The starting design was a 79-residue minibinder that laid two helices against an EF-hand domain-containing protein from the plant order Malvales.

Target sequence, possibly one domain of the full protein: MTIKSCPVQPQAWSKQQLRKLFLDCDGDGDGLLTKEEIKKAFRNLGAVIPGYRAWEGLKRADANKDGCVSHDELDALIDYADKLQYTSGTNY

Starting binder sequence: NSNNNEEAIKIIIIIYDIKIDRMIDRYEERLERIRRRAREGGDDGDGDMTIEDLQREMDRELERAVAEFEAILAAIRRS

Predicted complex (target, then binder):
């Protein structure tokens, strides 16, 4: 009769869950994710070196090299995060 | 013992988290300098070509730092 307040957290996030995570990190809701907001999202996913993950994600998703990812560009960032989950022994 | 290895791994993670953040900060400072020169009417750089070269340099430097990090973790796990 111990605590049963939380469901077991899934081992891998769905793409819908990843999208929600990144969208929730858009602090001012302006439709752009900055490097710092992306870094926060990867930290929340459990990334060991979230700065490196943010840089890799930006490189894949930031087509105009302005240092931000629009919500329209988010698919490439989500795909990167999803692939990291399938390499589970080295998720950093 | 695995507890000692876990503590060493946590320390190495902190060190490389800081190191990699500093590397990216230096990249961003160099990028802003290029963009500032372009705004001031200078012809001192083709922004696309220069930014592309800078990003390739950062790719190489970050890949090296991650490889060092992985090698250190592997060495800790063998001890």
């Amino acid at each position: 009769m111990t605590i049963k307040s939380c469901p077991v957290q899934p081992q891998a996030w769905s793409k819908q869950q990843l999208r929600k995570l990144f969208l929730d990190c858009d602090g001012d809701g302006d439709g752009l994710l900055t490097k710092e907001e992306i870094k926060k999202a990867f930290r929340n996913l459990g990334a060991v070196i979230p700065g490196y993950r943010a840089w890799e994600g930006l490189k894949r998703a930031d087509a105009n090299k302005d240092g931000c990812v629009s919500h329209d560009e988010l698919d490439a960032l989500i795909d990167y995060a999803d692939k990291l989950q399938y390499t589970s022994g080295t998720n950093y | 013992n695995s507890n000692n290895n876990e503590e060493a791994i946590k320390i190495i993670i902190i060190i490389y988290d800081i190191k990699i953040d500093r590397m990216i900060d230096r990249y961003e400072e160099r990028l802003e300098r290029i963009r500032r020169r372009a705004r001031e009417g200078g012809d001192d750089g083709d922004g696309d070509m220069t930014i592309e070269d800078l990003q390739r340099e950062m790719d190489r430097e970050l890949e090296r730092a991650v490889a060092e990090f992985e090698a250190i973790l592997a060495a800790i796990r063998r001890s």

All structures and changes in binding described here were computational predictions, not experimental observations.

On the binder's first helix, I13 rested against target V48, I20 against target I49 and Y52, and I24 against target K35 and W55. Binder D21 formed a salt bridge with target K39, binder E28 lay against target K35, and binder R35 hydrogen-bonded to the backbone of target K65. On the second helix, M58, L62, V66 and F69 covered a nonpolar stretch made of target W55, Y52 and I49. Binder D59 touched target W55 and paired with target K59, while binder Q55 hydrogen-bonded to target K65.

Each mutant carried one or two swaps in the binder and was compared with the parent sequence, meaning the best design up to that point.

The first swap, E63R on the second helix, likely left complex formation about unchanged. The glutamate had no steady partner, and the arginine ended up near target K59, another positive charge. Reversing the charge had created no attractive pairing, and the starting design remained the parent sequence.

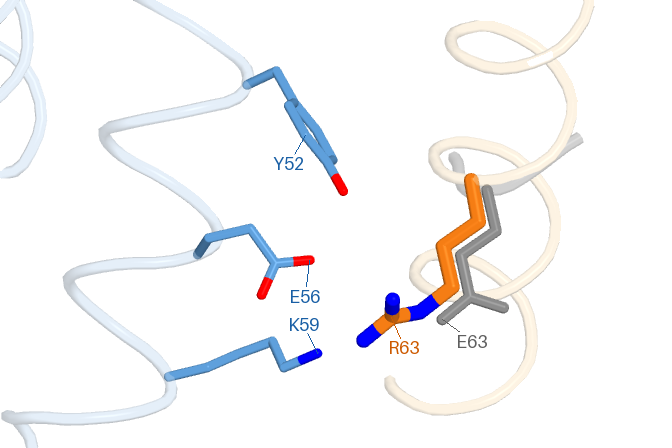
E63R near target Y52, E56 and K59, with the old side chain in gray, the new one in orange and the target's residues in blue. These views use one predicted model apiece and draw its polar contacts as dashes; only those that persist from model to model count as bonds in the text.

With E28Q, on the first helix, the binder was expected to bind about as tightly as before. Glutamate had lain against target K35 without forming a salt bridge, and the neutral glutamine only grazed that lysine. The original contact apparently contributed little, and the swap was not kept.

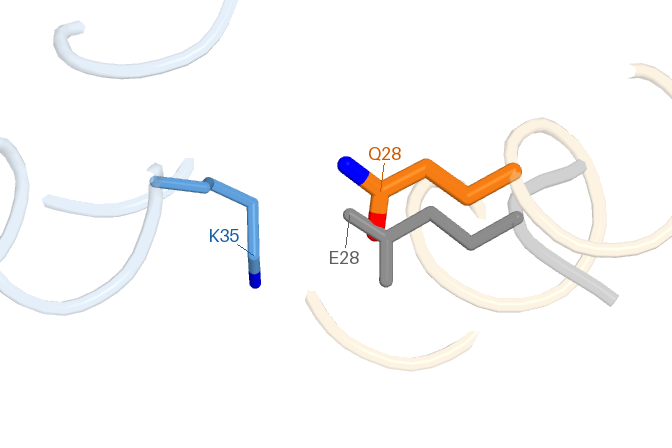
E28Q beside target K35.

In terms of binding the target, D17L with D59Y presumably made the binder far inferior to the parent sequence. Binder D17, on the first helix, had only brushed target I49 and P50, whereas binder D59 had leaned on target W55 and formed a salt bridge with target K59. The mutant could not be placed reliably on the target. Loss of the ion pair was a plausible cause, but the effects of the two swaps could not be separated.

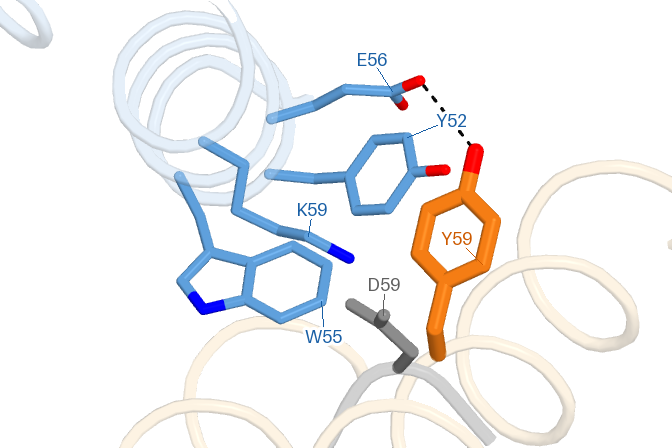
D59Y among target Y52, W55, E56 and K59.

Together, E28D and F69Y likely favored complex formation. Aspartate, a methylene shorter than glutamate, formed a salt bridge with target K35 where there had been only simple contact. On the second helix, tyrosine rested on target I49 as phenylalanine had. Elsewhere, binder R35 lost its hydrogen bond to the backbone of target K65, and binder E63 came near the similarly charged target E56. The new ion pair offered the readiest explanation, although neither swap was tested alone. Both entered the parent sequence.

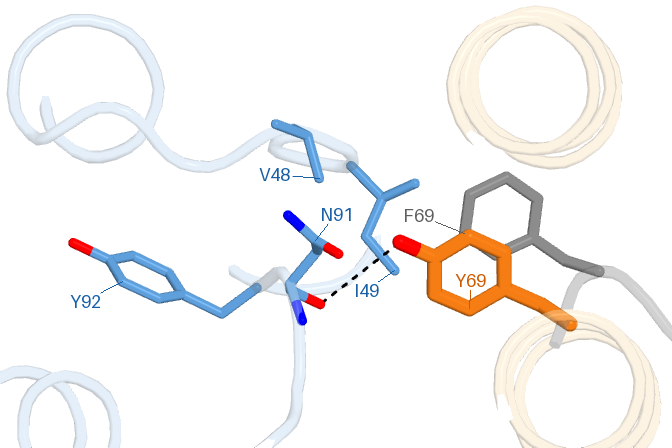
F69Y with target V48, I49, N91 and Y92.

With L62K and E63Q, the binder was expected to bind far less tightly. Binder L62 had sat against target Y52 and W55 in the middle of the interface, and no dependable arrangement emerged for the mutant. Glutamine should have relieved the repulsion between binder E63 and target E56, but any such benefit was probably overwhelmed by the cost of putting a charged lysine in a nonpolar site.

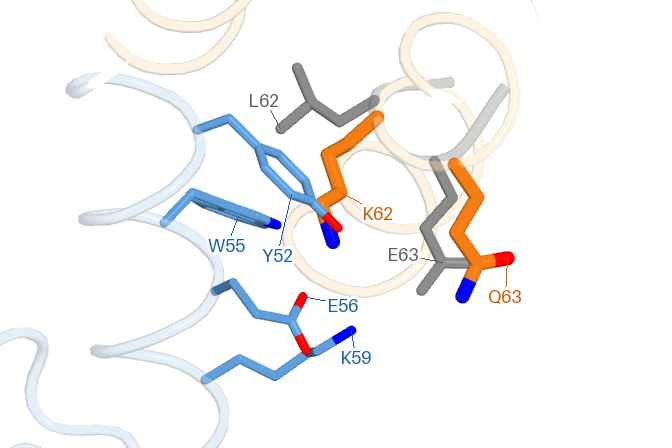
L62K and E63Q, with the mutant laid onto the earlier design's pose, near target Y52, W55, E56 and K59.

The combination of D17S and S79Q presumably made the binder inferior to the parent sequence. Aspartate had lightly touched target V48, I49 and P50, while serine reached only I49. Binder position 79, at the end of the chain, had no steady partner in either form. The unfavorable approach of binder E63 to target E56 also disappeared, so the contacts gave no clear account of the decline.

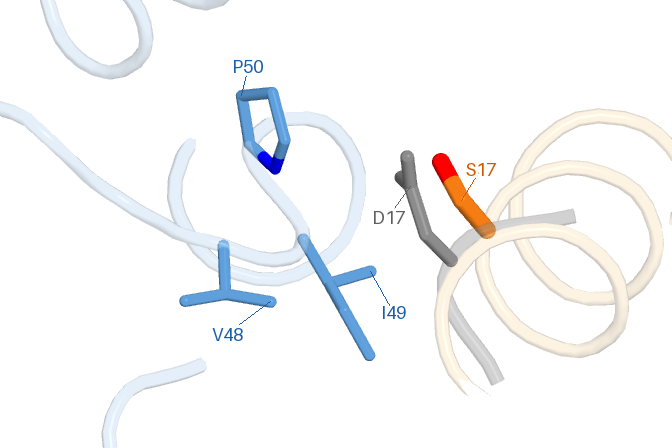
D17S beside target V48, I49 and P50.

M58I with E70L, both on the second helix, likely disfavored complex formation strongly. Isoleucine still met target W55, as methionine had, and leucine gained a contact with target Y92 where glutamate had no steady partner. Binder D59, however, no longer lay snugly against target K59. A side chain branched close to the backbone may have fitted the tryptophan less well than flexible methionine, although either swap could have been responsible.

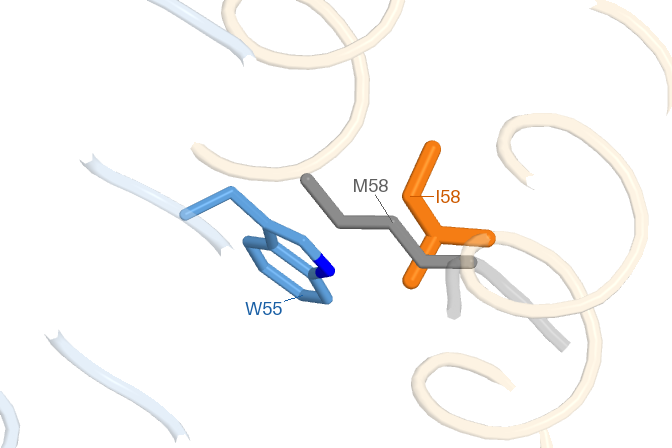
M58I against target W55.

With R77T, the binder was expected to bind much less tightly. In the parent sequence, this arginine near the end of the second helix hydrogen-bonded to the backbone of target G89 and to target N91. Threonine made no lasting contact. Since the swap stood alone, it suggested that arginine's reach and hydrogen-bond donors provided a valuable hold on the target's C-terminal tail.

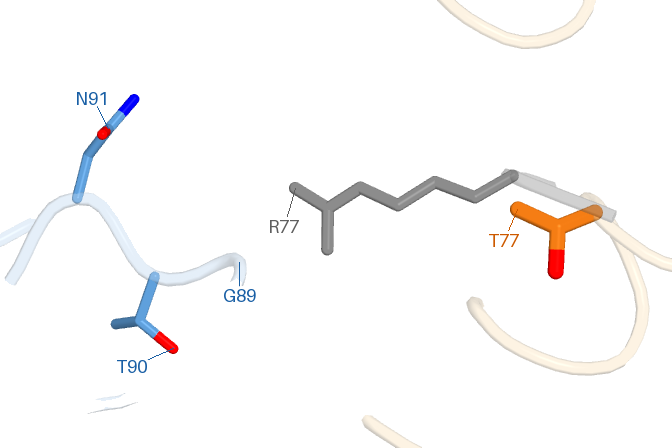
R77T near target G89, T90 and N91.

As a partner for the target, the mutant carrying M58Q and L62N was presumably far inferior to the parent sequence. Methionine had covered target W55, and leucine both Y52 and W55. With polar amides in their places, the binder's position became uncertain. Amides give up favorable interactions with water on burial, and the aromatic surface probably offered little in return.

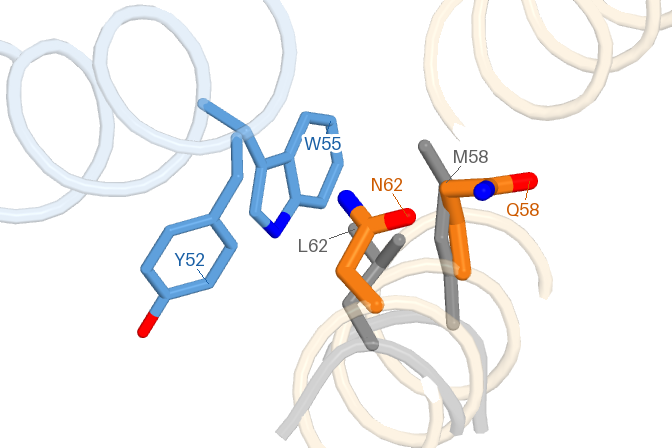
L62N and M58Q with target Y52 and W55.

L62K combined with Y69H likely disfavored complex formation by a wide margin. The swaps removed the leucine from target Y52 and W55 and replaced the tyrosine on target I49 with a smaller, more polar ring. No trustworthy set of new contacts could be assigned. Both mutants containing L62K had now fared badly, which cast suspicion on the lysine without isolating its effect.

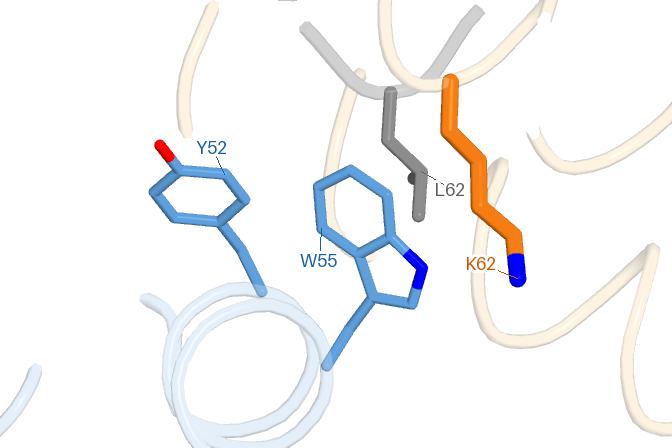
L62K beside target Y52 and W55.

With Y69I, the binder was expected to bind far less tightly. Tyrosine had rested on target I49, but isoleucine only skimmed V48 and I49. Farther away, binder I24 lost contact with target G51, and binder D59 lost both a hydrogen bond to target W55 and its close fit against target K59. Nonpolar character alone seemed insufficient at position 69, where the reach and broad face of an aromatic ring probably mattered.

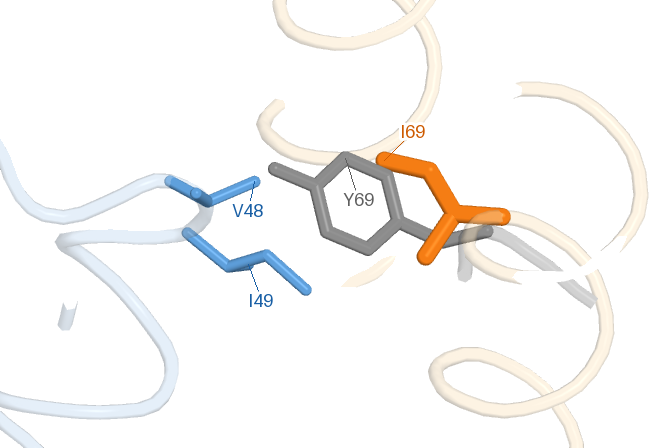
Y69I near target V48 and I49, with the old binder laid onto the new pose.

E63R, now made in a background containing D28 and Y69, presumably made the binder superior to the parent sequence. Here the glutamate had sat near the negative charge of target E56, and arginine turned that repulsion into a salt bridge, although it also lay near the positive target K59. Binder D59 exchanged its hydrogen bond to target W55 for nonpolar contact, was no longer close to target E56, and fitted less closely against target K59.

The same swap had made no appreciable difference in the starting design, where neither the repulsion nor the bridge with target E56 had appeared. Its value thus seemed to depend on how the rest of the binder presented the position. R63 was carried forward.

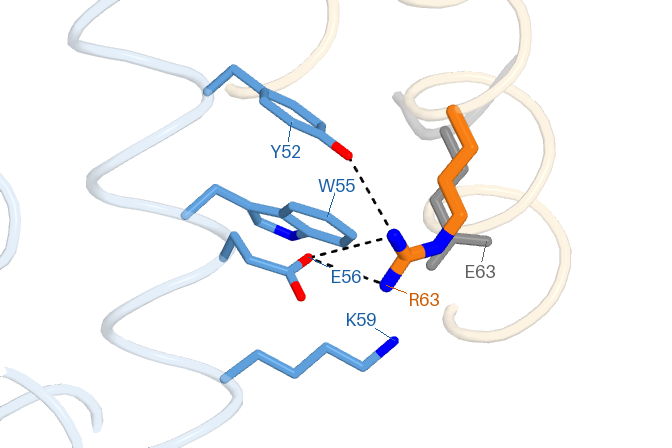
E63R among target Y52, W55, E56 and K59.

I9L with L62M likely disfavored complex formation strongly. Binder I9, early in the first helix, had grazed target N91, and leucine there found no steady partner. Methionine still contacted target Y52 and W55, but the binder shifted on the target, and its R35 regained the hydrogen bond to the backbone of target K65. Leucine's particular shape at position 62 may have helped seat the helix, though the contacts did not establish why two conservative swaps cost so much.

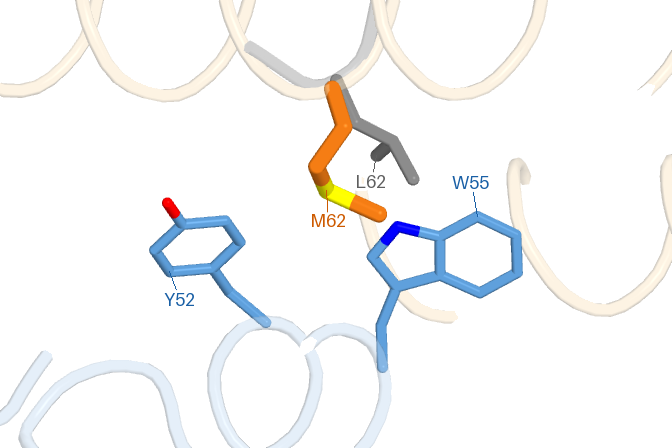
L62M against target Y52 and W55.

With D17S alone, the binder was expected to bind much less tightly. Light contact with target V48, I49 and P50 again dwindled to a touch on I49. Binder R35 recovered its bond to the backbone of target K65, while binder D59 came near the like charge of target E56. These small changes explained the large loss poorly, but the mutant showed that a residue with little direct contact could still matter to the prediction.

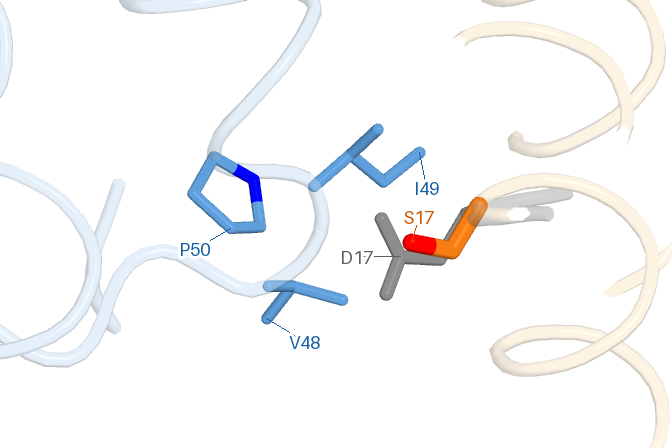
D17S with target V48, I49 and P50.

In terms of binding, I13M with D59V presumably left the binder far inferior to the parent sequence. Methionine preserved the contact with target V48 and valine the contact with target W55, but the salt bridge to target K59 was gone. New contacts from binder V66 to target I49 and from binder Y69 to target V48 did not compensate. As with D59Y, the result pointed to a need for negative charge at position 59, though each had been accompanied by another swap.

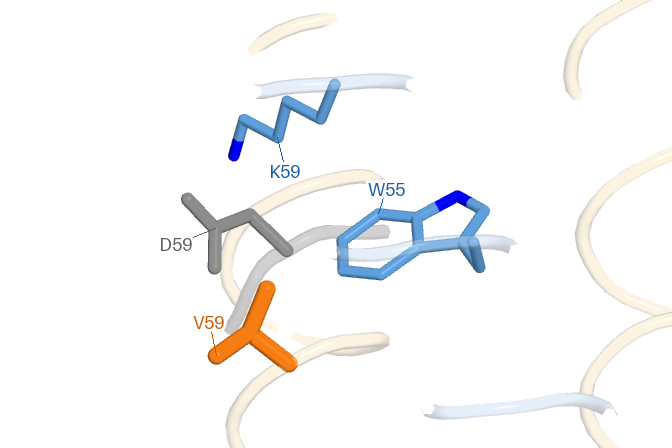
D59V beside target W55 and K59.

I20M together with L62W likely made complex formation much less favorable. Binder I20 had met target Y52 from the first helix, and binder L62 had met Y52 and W55 from the second. The mutant had no well-defined placement. Tryptophan may have been too bulky for a site already bordered by aromatic rings, although a contribution from I20M could not be excluded.

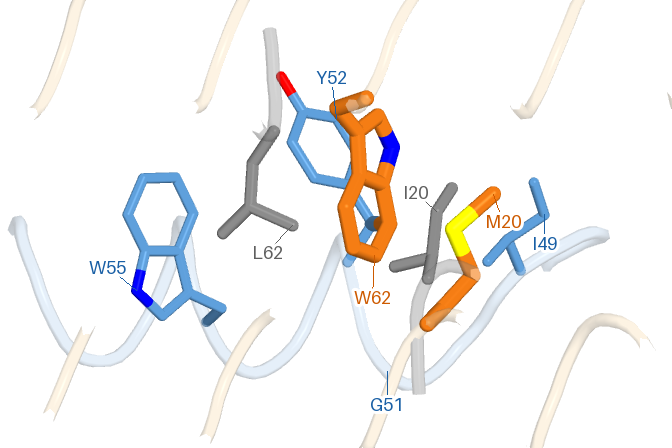
L62W and I20M with target I49, G51, Y52 and W55.

With I24N and V66F, the binder was expected to bind more tightly. Isoleucine had lain against target G51 and W55, whereas asparagine hydrogen-bonded to target K35 and the backbone of G51. Valine had reached only target Y52, whereas phenylalanine spread across I49, Y52 and R53. Binder R35 also regained its bond to the backbone of target K65. The amide probably suited its site because polar partners were within reach, and the ring probably covered more surface, but their shares of the gain were unknown. Both swaps joined the parent sequence.

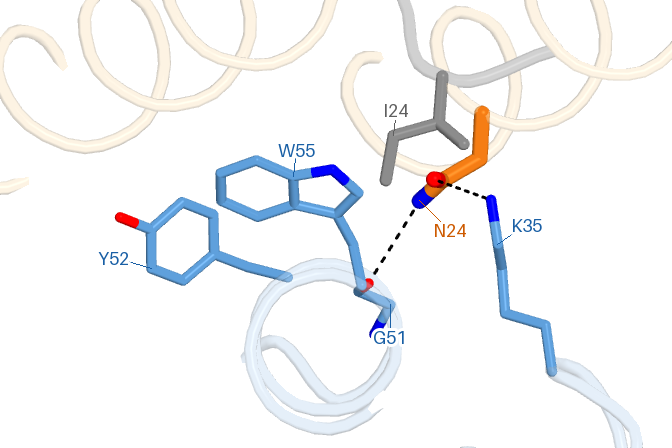
I24N among target K35, G51, Y52 and W55.

R35E with E70D presumably left the binder on par with the parent sequence. Glutamate at position 35 gave up the hydrogen bond to the backbone of target K65, and aspartate at position 70 brushed target N91 where there had been no steady contact. That hydrogen bond had come and gone in better and worse mutants alike, so it appeared to count for little. The swaps were not kept.

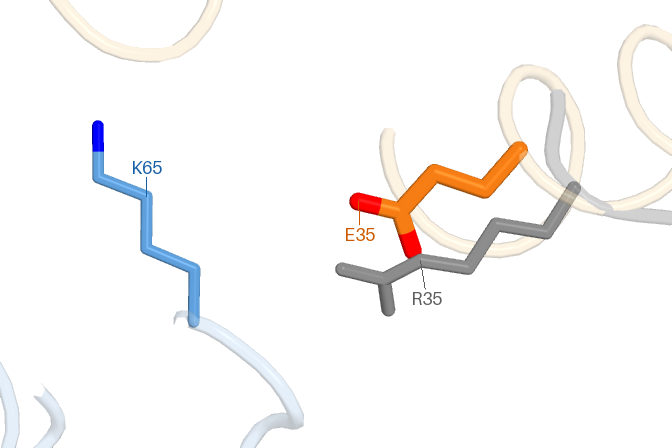
R35E near target K65.

The best design overall therefore carried I24N, E28D, E63R, V66F and F69Y. It was predicted to bind far better than the starting design, and its interface was modelled with confidence.

Final binder sequence: NSNNNEEAIKIIIIIYDIKIDRMNDRYDERLERIRRRAREGGDDGDGDMTIEDLQREMDRELRRAFAEYEAILAAIRRS

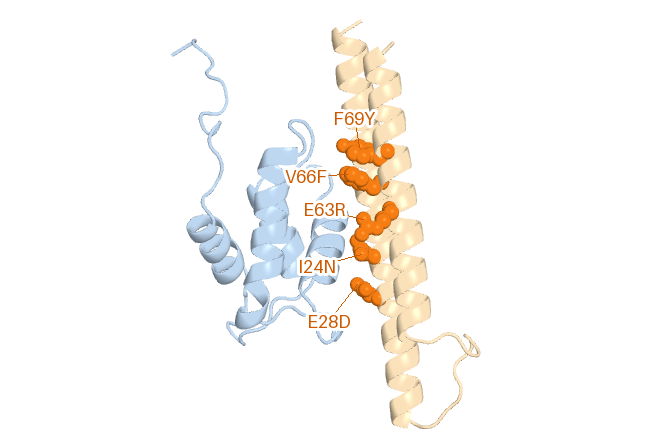
The whole final complex, with the target in pale blue, the binder in pale orange and the side chains that differ from the start as orange spheres.

The predictions favored a binder that covered target I49, Y52 and W55 with closely fitting nonpolar side chains: isoleucine at binder position 20, methionine at 58, leucine at 62, and aromatic rings at 66 and 69, with I13 alongside on target V48. Every mutant that replaced binder L62 fared far worse, whether the newcomer was charged, polar, flexible or bulky, although each also carried a second swap.

Around that core, the predictions favored polar residues with definite partners. Aspartates at binder positions 21, 28 and 59 paired with target K39, K35 and K59, respectively, and binder R63 paired with target E56. Binder N24 linked target K35 and the backbone of G51, and binder R77, when tested, had reached the target's tail. The changes to avoid were polar or reshaped side chains at binder positions 58 and 62, a small aliphatic residue at 69, loss of the acid at 59 or the arginine at 77, and replacement of D17, whose predicted importance exceeded what its light contacts suggested.